# A nanobody against the helices of a DUF3703 protein

A tryptophan sits among leucines, small aliphatic residues and charged side chains on a helical face of the target, a DUF3703 domain-containing protein from Sphingomonadaceae. The binder is a nanobody directed at that face.

Target sequence: MITSTAKPLTRTIVAPLLRDQYRLFRESSRTGDEAAAWRALEWEHILSQPYMGAHLASHWHMFRYAIELGDSREAAGQVVRFLLVPLGSLTGRLPAGNNGRARVSAFDPMPMPEGLAVLIEAARSAAERDA

Starting nanobody: QVQLVESGGGLVRTGGSLRLSCAASGSVFGQAIIKWYRQAPGLQREWIATIISYELIVYASSVEGRFTGSRENEETVYLYLNNLEPEDTAVYYCEVHNYVEGKTYWGQGTQVTVSS

The two are predicted to dock like this:
Amino acid sequence: MITSTAKPLTRTIVAPLLRDQYRLFRESSRTGDEAAAWRALEWEHILSQPYMGAHLASHWHMFRYAIELGDSREAAGQVVRFLLVPLGSLTGRLPAGNNGRARVSAFDPMPMPEGLAVLIEAARSAAERDA
Amino acid sequence: QVQLVESGGGLVRTGGSLRLSCAASGSVFGQAIIKWYRQAPGLQREWIATIISYELIVYASSVEGRFTGSRENEETVYLYLNNLEPEDTAVYYCEVHNYVEGKTYWGQGTQVTVSS
């Protein structure tokens, strides 16, 4: 038996988490907390990767925010990332933990942020409770 | 300093309803997992619900179907208590774990008393 690995969260569990990260992004950007805003968008990206529609939306959100900030390098990179999404989905090459930022290779796995790991584990445990 | 304040408790008859709230100074709830607990005097604290996100909430089997949690904004969460029974009598507490800070906060509790 190959060692067990954690299963991906189902869409039913992921969808609320995605909406929560986008809500956090909107509030953080409204108050001018750029670091928190990018963290929320990065976490949205990490969660969205298995779902093509959500993955595309994640890059659209990053693109729009980069435009708001006047960051042309990030904005251009997000266009490239957006166009790469169908390729990643069709090939199944979706690097775990990739934060979606333009200066990170689209193909590099990254360590899961500790706070996001806590959130994912809480959601996984909720999904595994006896119903 | 973050201060958590539970409120909304009181005396209610069997079958009644209450809404508890947990409020904090600052935007601590936006990056947090919130748990509700209750404790009758002299007994162990009982977990009731965990609010993981605005829409993802898990309940203990003892209260599922009767209690509903919600997260309204960055400063307030609620616990709706419906079809209350005398065994629901307890002090109700919220716990907030901010997973970006790695810190946990507690309130002082709010008393719920359900009369026969």
């Amino acid at each position: 038996m190959i060692t067990s690995t954690a299963k991906p969260l189902t869409r039913t569990i992921v969808a609320p988490l995605l909406r929560d990260q986008y809500r956090l992004f909107r509030e953080s950007s409204r108050t001018g907390d750029e670091a928190a805003a990018w963290r929320a968008l990065e976490w949205e990206h990490i969660l969205s990767q298995p779902y093509m529609g959500a993955h595309l939306a994640s890059h659209w959100h990053m693109f729009r925010y980069a435009i708001e900030l006047g960051d042309s390098r990030e904005a251009a990179g997000q266009v490239v990332r957006f166009l790469l999404v169908p390729l990643g989905s069709l090939t199944g090459r979706l690097p775990a933990g990739n934060n979606g930022r333009a200066r990170v290779s689209a193909f590099d796995p990254m360590p899961m942020p500790e706070g996001l790991a806590v959130l994912i584990e809480a959601a996984r445990s909720a999904a595994e409770r006896d119903a | 300093q973050v201060q958590l304040v539970e409120s909304g408790g009181g005396l209610v008859r069997t079958g009644g309803s209450l809404r508890l709230s947990c409020a904090a100074s600052g935007s601590v709830f936006g990056q947090a997992i919130i748990k509700w607990y209750r404790q009758a005097p002299g007994l162990q604290r009982e977990w009731i619900a965990t609010i993981i996100s605005y829409e993802l909430i898990v309940y203990a089997s003892s209260v599922e179907g009767r209690f509903t949690g919600s997260r309204e904004n960055e400063e307030t969460v609620y616990l709706y208590l419906n079809n209350l029974e005398p065994e629901d009598t307890a002090v109700y507490y919220c716990e907030v774990h901010n997973y970006v800070e790695g810190k946990t906060y507690w309130g002082q509790g709010t008393q719920v008393t359900v009369s026969s």

All structures and changes in binding here come from computation, not measurement. Residues are numbered sequentially along each chain, rather than by an antibody scheme. Each trial alters the best design so far, and only substitutions that come out ahead are kept.

## CDR2 and the helices beneath it

Tyr59Leu comes out level with the starting design in the prediction. The binder's tyrosine only grazes target Arg129, while the leucine variant makes a backbone hydrogen bond to it. That bond brings no evident net benefit, so tyrosine stays.

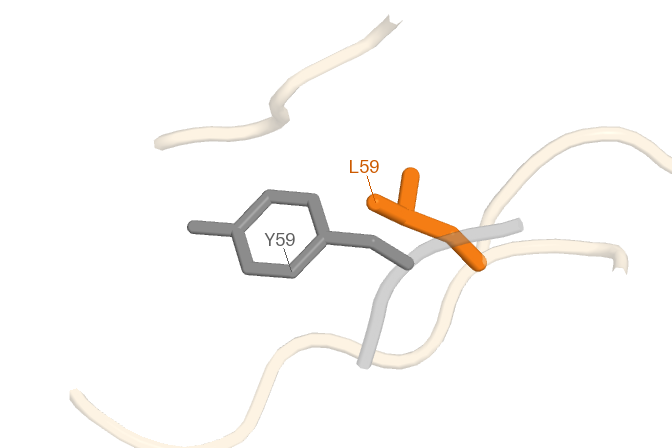
Tyr59Leu, with the old side chain gray and the new one orange; target residues, blue in other close-ups, are too distant to appear. Throughout, dashed lines are the polar contacts of just the one model drawn; the discussion ignores those that don't recur across predictions.

Ser53Pro comes out behind in the prediction. Serine rests against target Asp20, which proline hardly reaches, and binder Glu64 now lies near the similarly charged target Asp130. Proline restricts the backbone, perhaps in a way that suits this loop poorly.

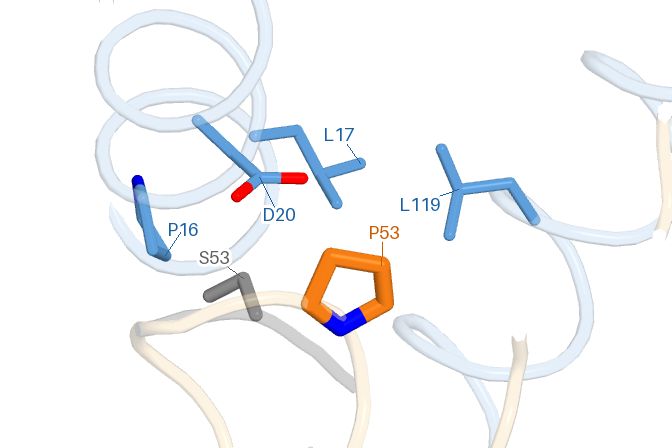
Ser53Pro beside target Pro16, Leu17, Asp20 and Leu119.

With Ile52Val, predicted binding is about unchanged. Isoleucine lies against target Ala122, and valine meets both Ala122 and Ala123. Either branched hydrocarbon seems able to cover these small, nonpolar side chains.

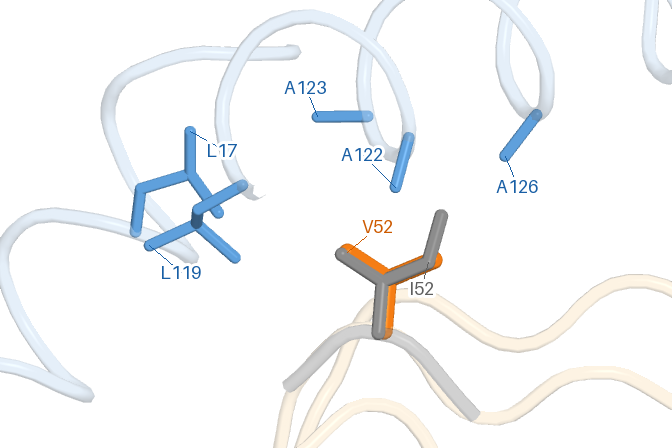
Ile52Val near target Leu119, Ala122, Ala123 and Ala126.

Tyr54Arg also draws level in the prediction. Both side chains lean on target Arg23, although the substitution brings two positive charges together. Arginines can stack their flat ends, which may explain the tolerance.

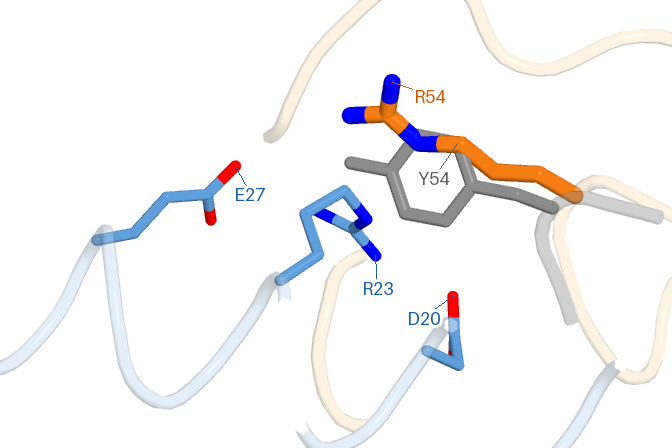
Tyr54Arg with target Asp20, Arg23 and Glu27.

## CDR1 against target Leu24 and Ala122

Gly30Arg comes out ahead in the prediction and is carried forward. Glycine only brushes target Asp20 and Leu24, whereas arginine settles against Leu24, as does binder Gln31. Covering the leucine may help, or replacing a flexible glycine may steady the loop. The Gln31 contact also appeared in the level trials, so it is unlikely to be the whole reason.

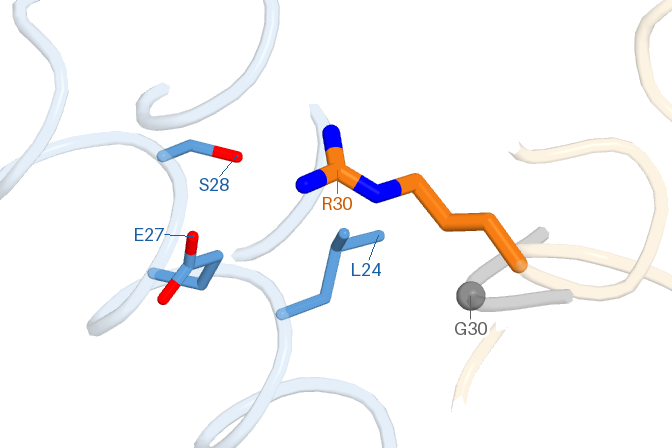
Gly30Arg beside target Leu24, Glu27 and Ser28.

Ile33Tyr falls behind this Arg30 design in the prediction. Tyrosine keeps isoleucine's contact with target Ala122 and adds Val118, while binder Glu64 again approaches target Asp130. Touching more residues need not mean fitting better, and the ring may be too bulky here.

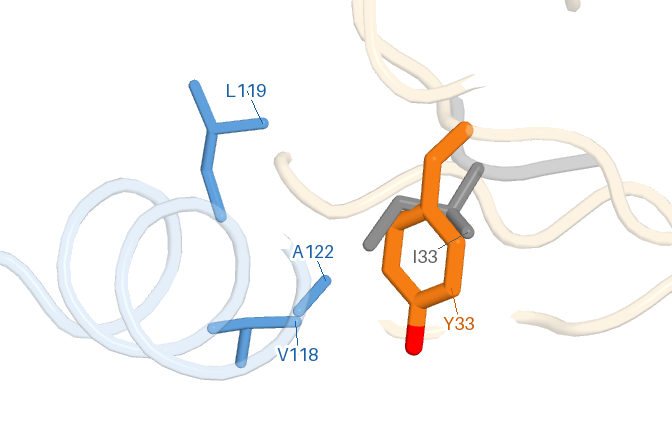
Ile33Tyr facing target Val118, Leu119 and Ala122.

## CDR2 beside target Asp20

The prediction puts Ser53Gly ahead, so Gly53 joins Arg30 in the best design so far. Glycine gives up most of serine's contact with target Asp20. Elsewhere, binder Ile52 gains target Ala123, binder Tyr99 loses target Val118, and binder Glu64 nears target Asp130.

Proline also loosened the Asp20 contact and brought that acidic pair together, with the opposite outcome. Backbone freedom is therefore a likelier explanation, since glycine allows turns that are difficult for serine and closed to proline.

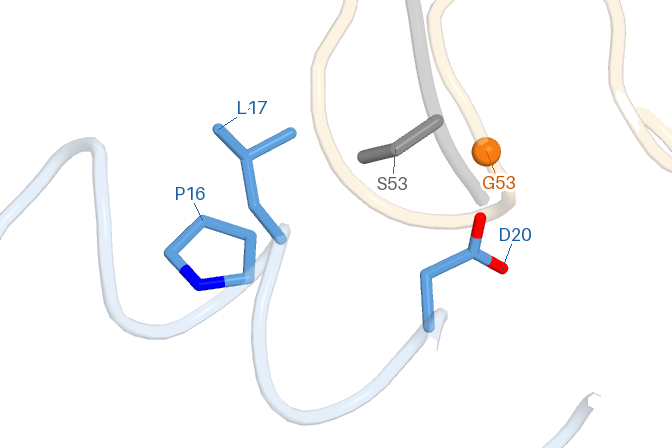
Ser53Gly with target Pro16, Leu17 and Asp20.

## CDR3 and CDR1 on the nonpolar patch

In CDR3, Tyr99His comes out behind in the prediction. Tyrosine lies against target Trp43, Gly115 and Leu119, and histidine trades Gly115 for Val118. Its smaller, more polar ring may suit this greasy surface less well. Binder Glu55 also moves near target Asp20, a possible repulsion.

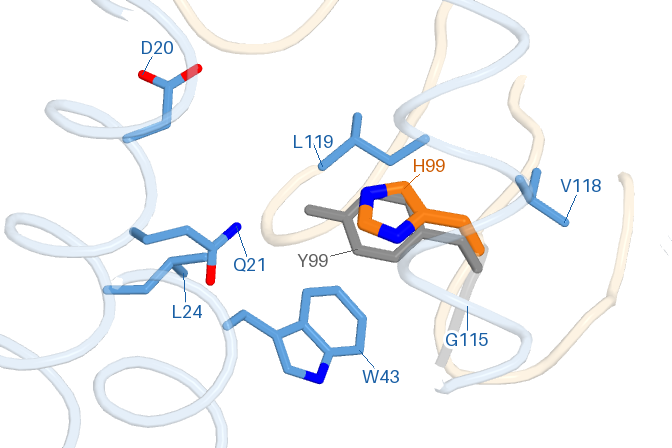
Tyr99His among target Trp43, Gly115, Val118 and Leu119.

Back in CDR1, Arg30Ser leaves the prediction about level, and arginine stays. Serine only skims target Asp20, Arg23 and Leu24, losing arginine's firmer contact with the leucine. This suggests that the earlier gain owes more to replacing glycine than to arginine's length or charge.

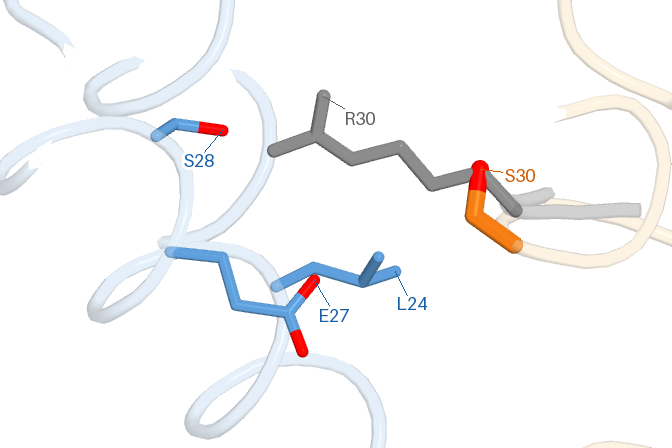
Arg30Ser near target Leu24, Glu27 and Ser28.

Ile33Trp comes out far behind in the prediction. In the best design so far, isoleucine touches target Val118, Leu119 and Ala122, but tryptophan keeps only Ala122. As with tyrosine, a large, rigid ring probably cannot settle against this helix.

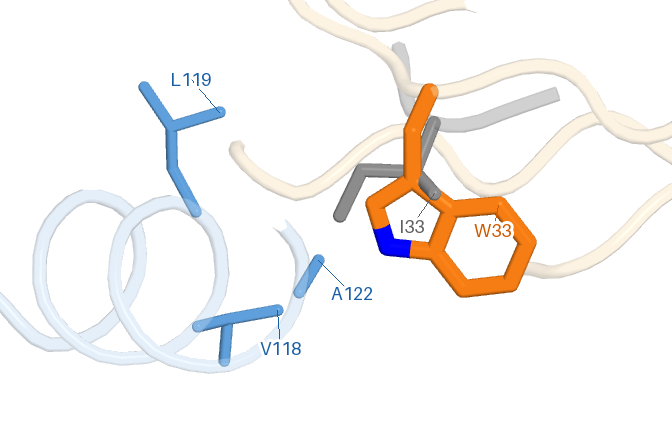
Ile33Trp opposite target Val118, Leu119 and Ala122.

Tyr99Ile is predicted to be neither ahead nor behind. Isoleucine retains target Trp43, Gly115 and Leu119 and adds Val118, so a ring appears dispensable. Other shifts complicate the comparison: binder Arg30 forms a salt bridge with target Asp33, and binder Gln31 reaches target Gln21 and Trp43, while binder Ile33 and Ile52 lose some packing. These gains and losses may cancel.

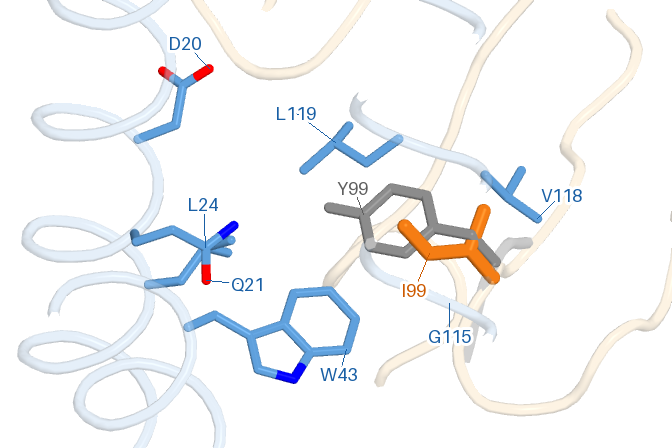
Tyr99Ile with target Gln21, Trp43, Gly115, Val118 and Leu119.

Tyr99Arg lands far behind in the prediction. The nanobody can no longer be placed reliably on the target, so there are no new contacts to interpret. Plausibly, burying a charge where tyrosine met target Trp43 and Leu119 costs too much.

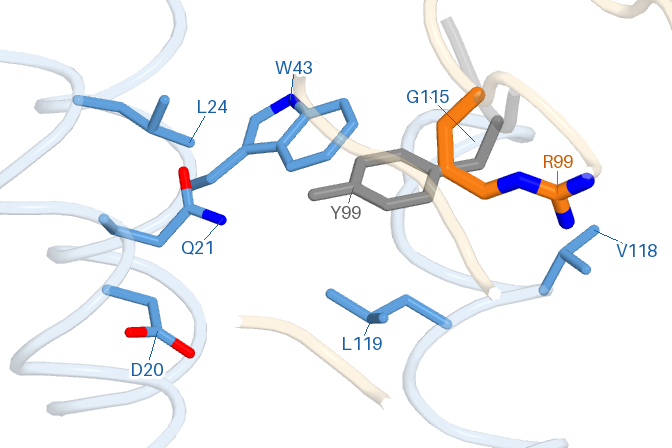
Tyr99Arg shown with target Trp43, Gly115, Val118 and Leu119.

For Ile33Leu, the predicted result is a tie, and isoleucine remains. Leucine holds target Ala122 but lets go of Val118 and Leu119, while binder Tyr54 gains a backbone hydrogen bond to target Asp20. Tryptophan lost the same contacts and fared far worse, which points to bulk or shape as its problem.

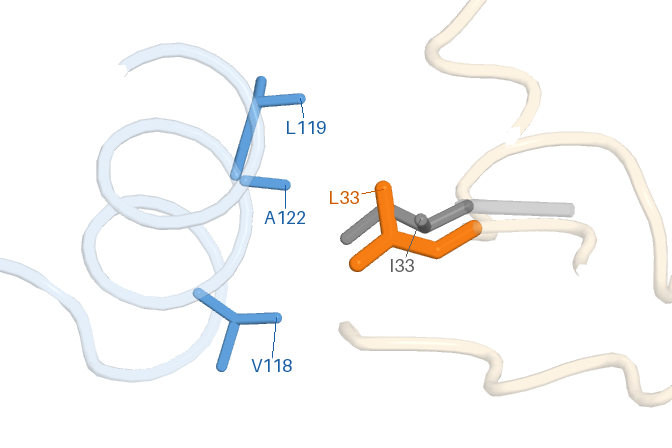
Ile33Leu beside target Val118, Leu119 and Ala122.

Tyr99Phe comes out behind in the prediction. Phenylalanine keeps tyrosine's packing partners and adds target Val118. As with histidine, binder Glu55 approaches target Asp20, but that also happened harmlessly with Ile33Leu. Nor is the missing hydroxyl a full answer, because isoleucine at position 99 manages without one. The contacts leave this result unexplained.

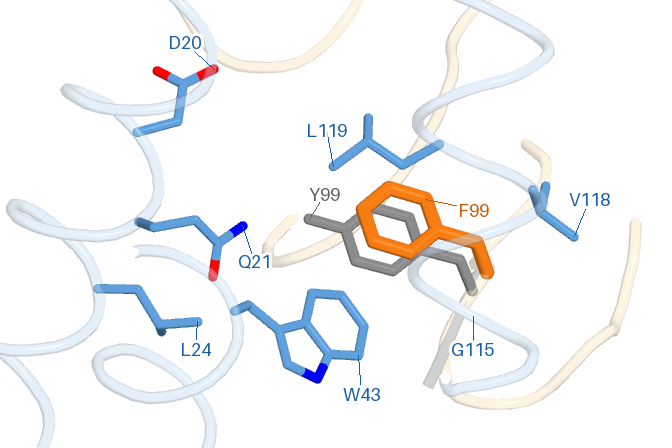
Tyr99Phe among target Gln21, Trp43, Gly115, Val118 and Leu119.

## CDR2 and CDR3 at the rim of the site

Glu55Asp comes out ahead in the prediction and is kept alongside Arg30 and Gly53. The shorter CDR2 acid preserves the packing and salt bridge with target Arg19 but leaves target Pro16, which binder Leu56 now touches. Binder Ile52 gains target Leu119, and binder Tyr99 forms a hydrogen bond with target Gln21. Holding the same charge on a shorter tether may let the nanobody sit more snugly.

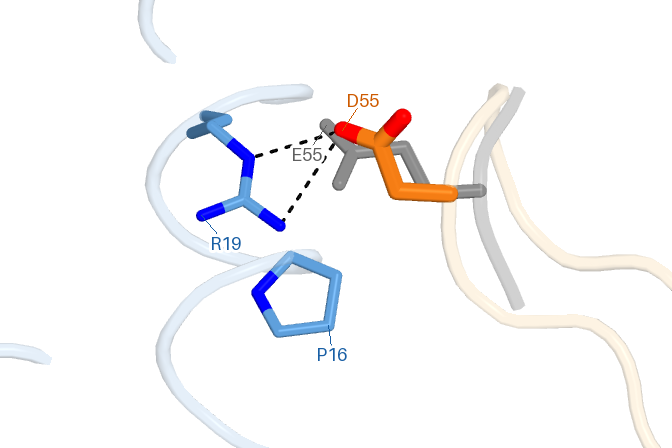
Glu55Asp next to target Pro16 and Arg19.

His97Leu, in CDR3, makes little difference to the prediction. Neither side chain does more than graze target Val118, so the added hydrophobicity probably has little surface to act on.

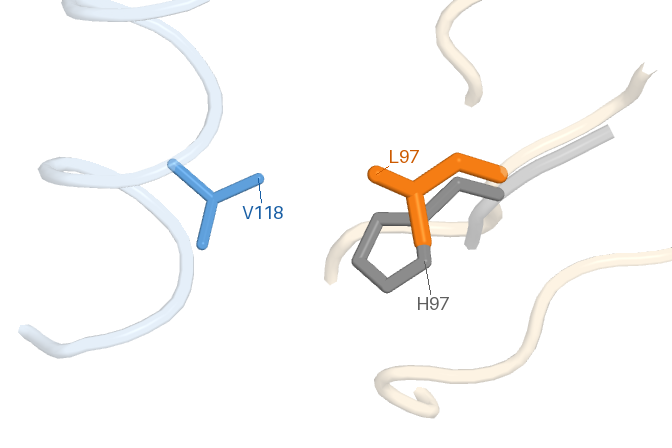
His97Leu near target Val118.

In CDR2, Leu56Trp puts the design behind in the prediction. Tryptophan keeps leucine's contacts with target Ile13, Pro16 and Ala123 and adds Ala127, but binder Tyr99 loses its hydrogen bond to target Gln21. The larger ring may shift the nanobody enough to disturb another loop.

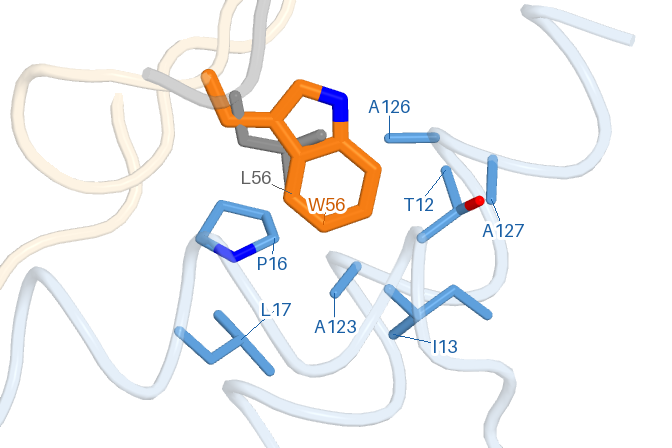
Leu56Trp among target Ile13, Pro16, Ala123 and Ala127.

## The whole interface

The overall best design carries Gly30Arg + Ser53Gly + Glu55Asp. It comes out far ahead of the starting nanobody in the prediction, and its interface is modelled with confidence.

Final nanobody: QVQLVESGGGLVRTGGSLRLSCAASGSVFRQAIIKWYRQAPGLQREWIATIIGYDLIVYASSVEGRFTGSRENEETVYLYLNNLEPEDTAVYYCEVHNYVEGKTYWGQGTQVTVSS

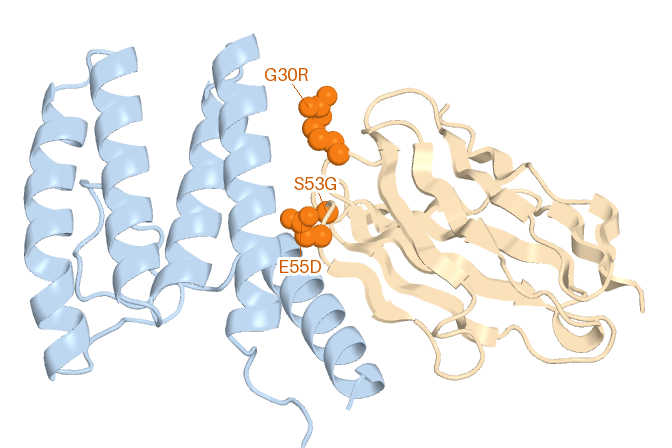
The final complex, with the target pale blue, the binder pale orange and side chains that differ from the start as orange spheres.

The predictions favor a nonpolar core of well-fitted side chains. Binder position 33 suits isoleucine or leucine against target Ala122, position 52 suits isoleucine or valine on the same helix, and position 56 suits leucine beside target Ile13 and Pro16. Position 99 covers target Trp43 and Leu119 best with tyrosine or isoleucine. Binder Trp47, Thr50 and Val58 extend the interface to target Ala126 and Arg129, though none was varied.

Around that core, the predictions favor a short acid at binder position 55 for target Arg19, and glycine at 53. Position 30 does better with arginine or serine than with glycine, and in the final model its arginine also pairs with target Glu27. They disfavor proline at 53, large rings at 33 and 56, and histidine, phenylalanine or especially arginine at 99.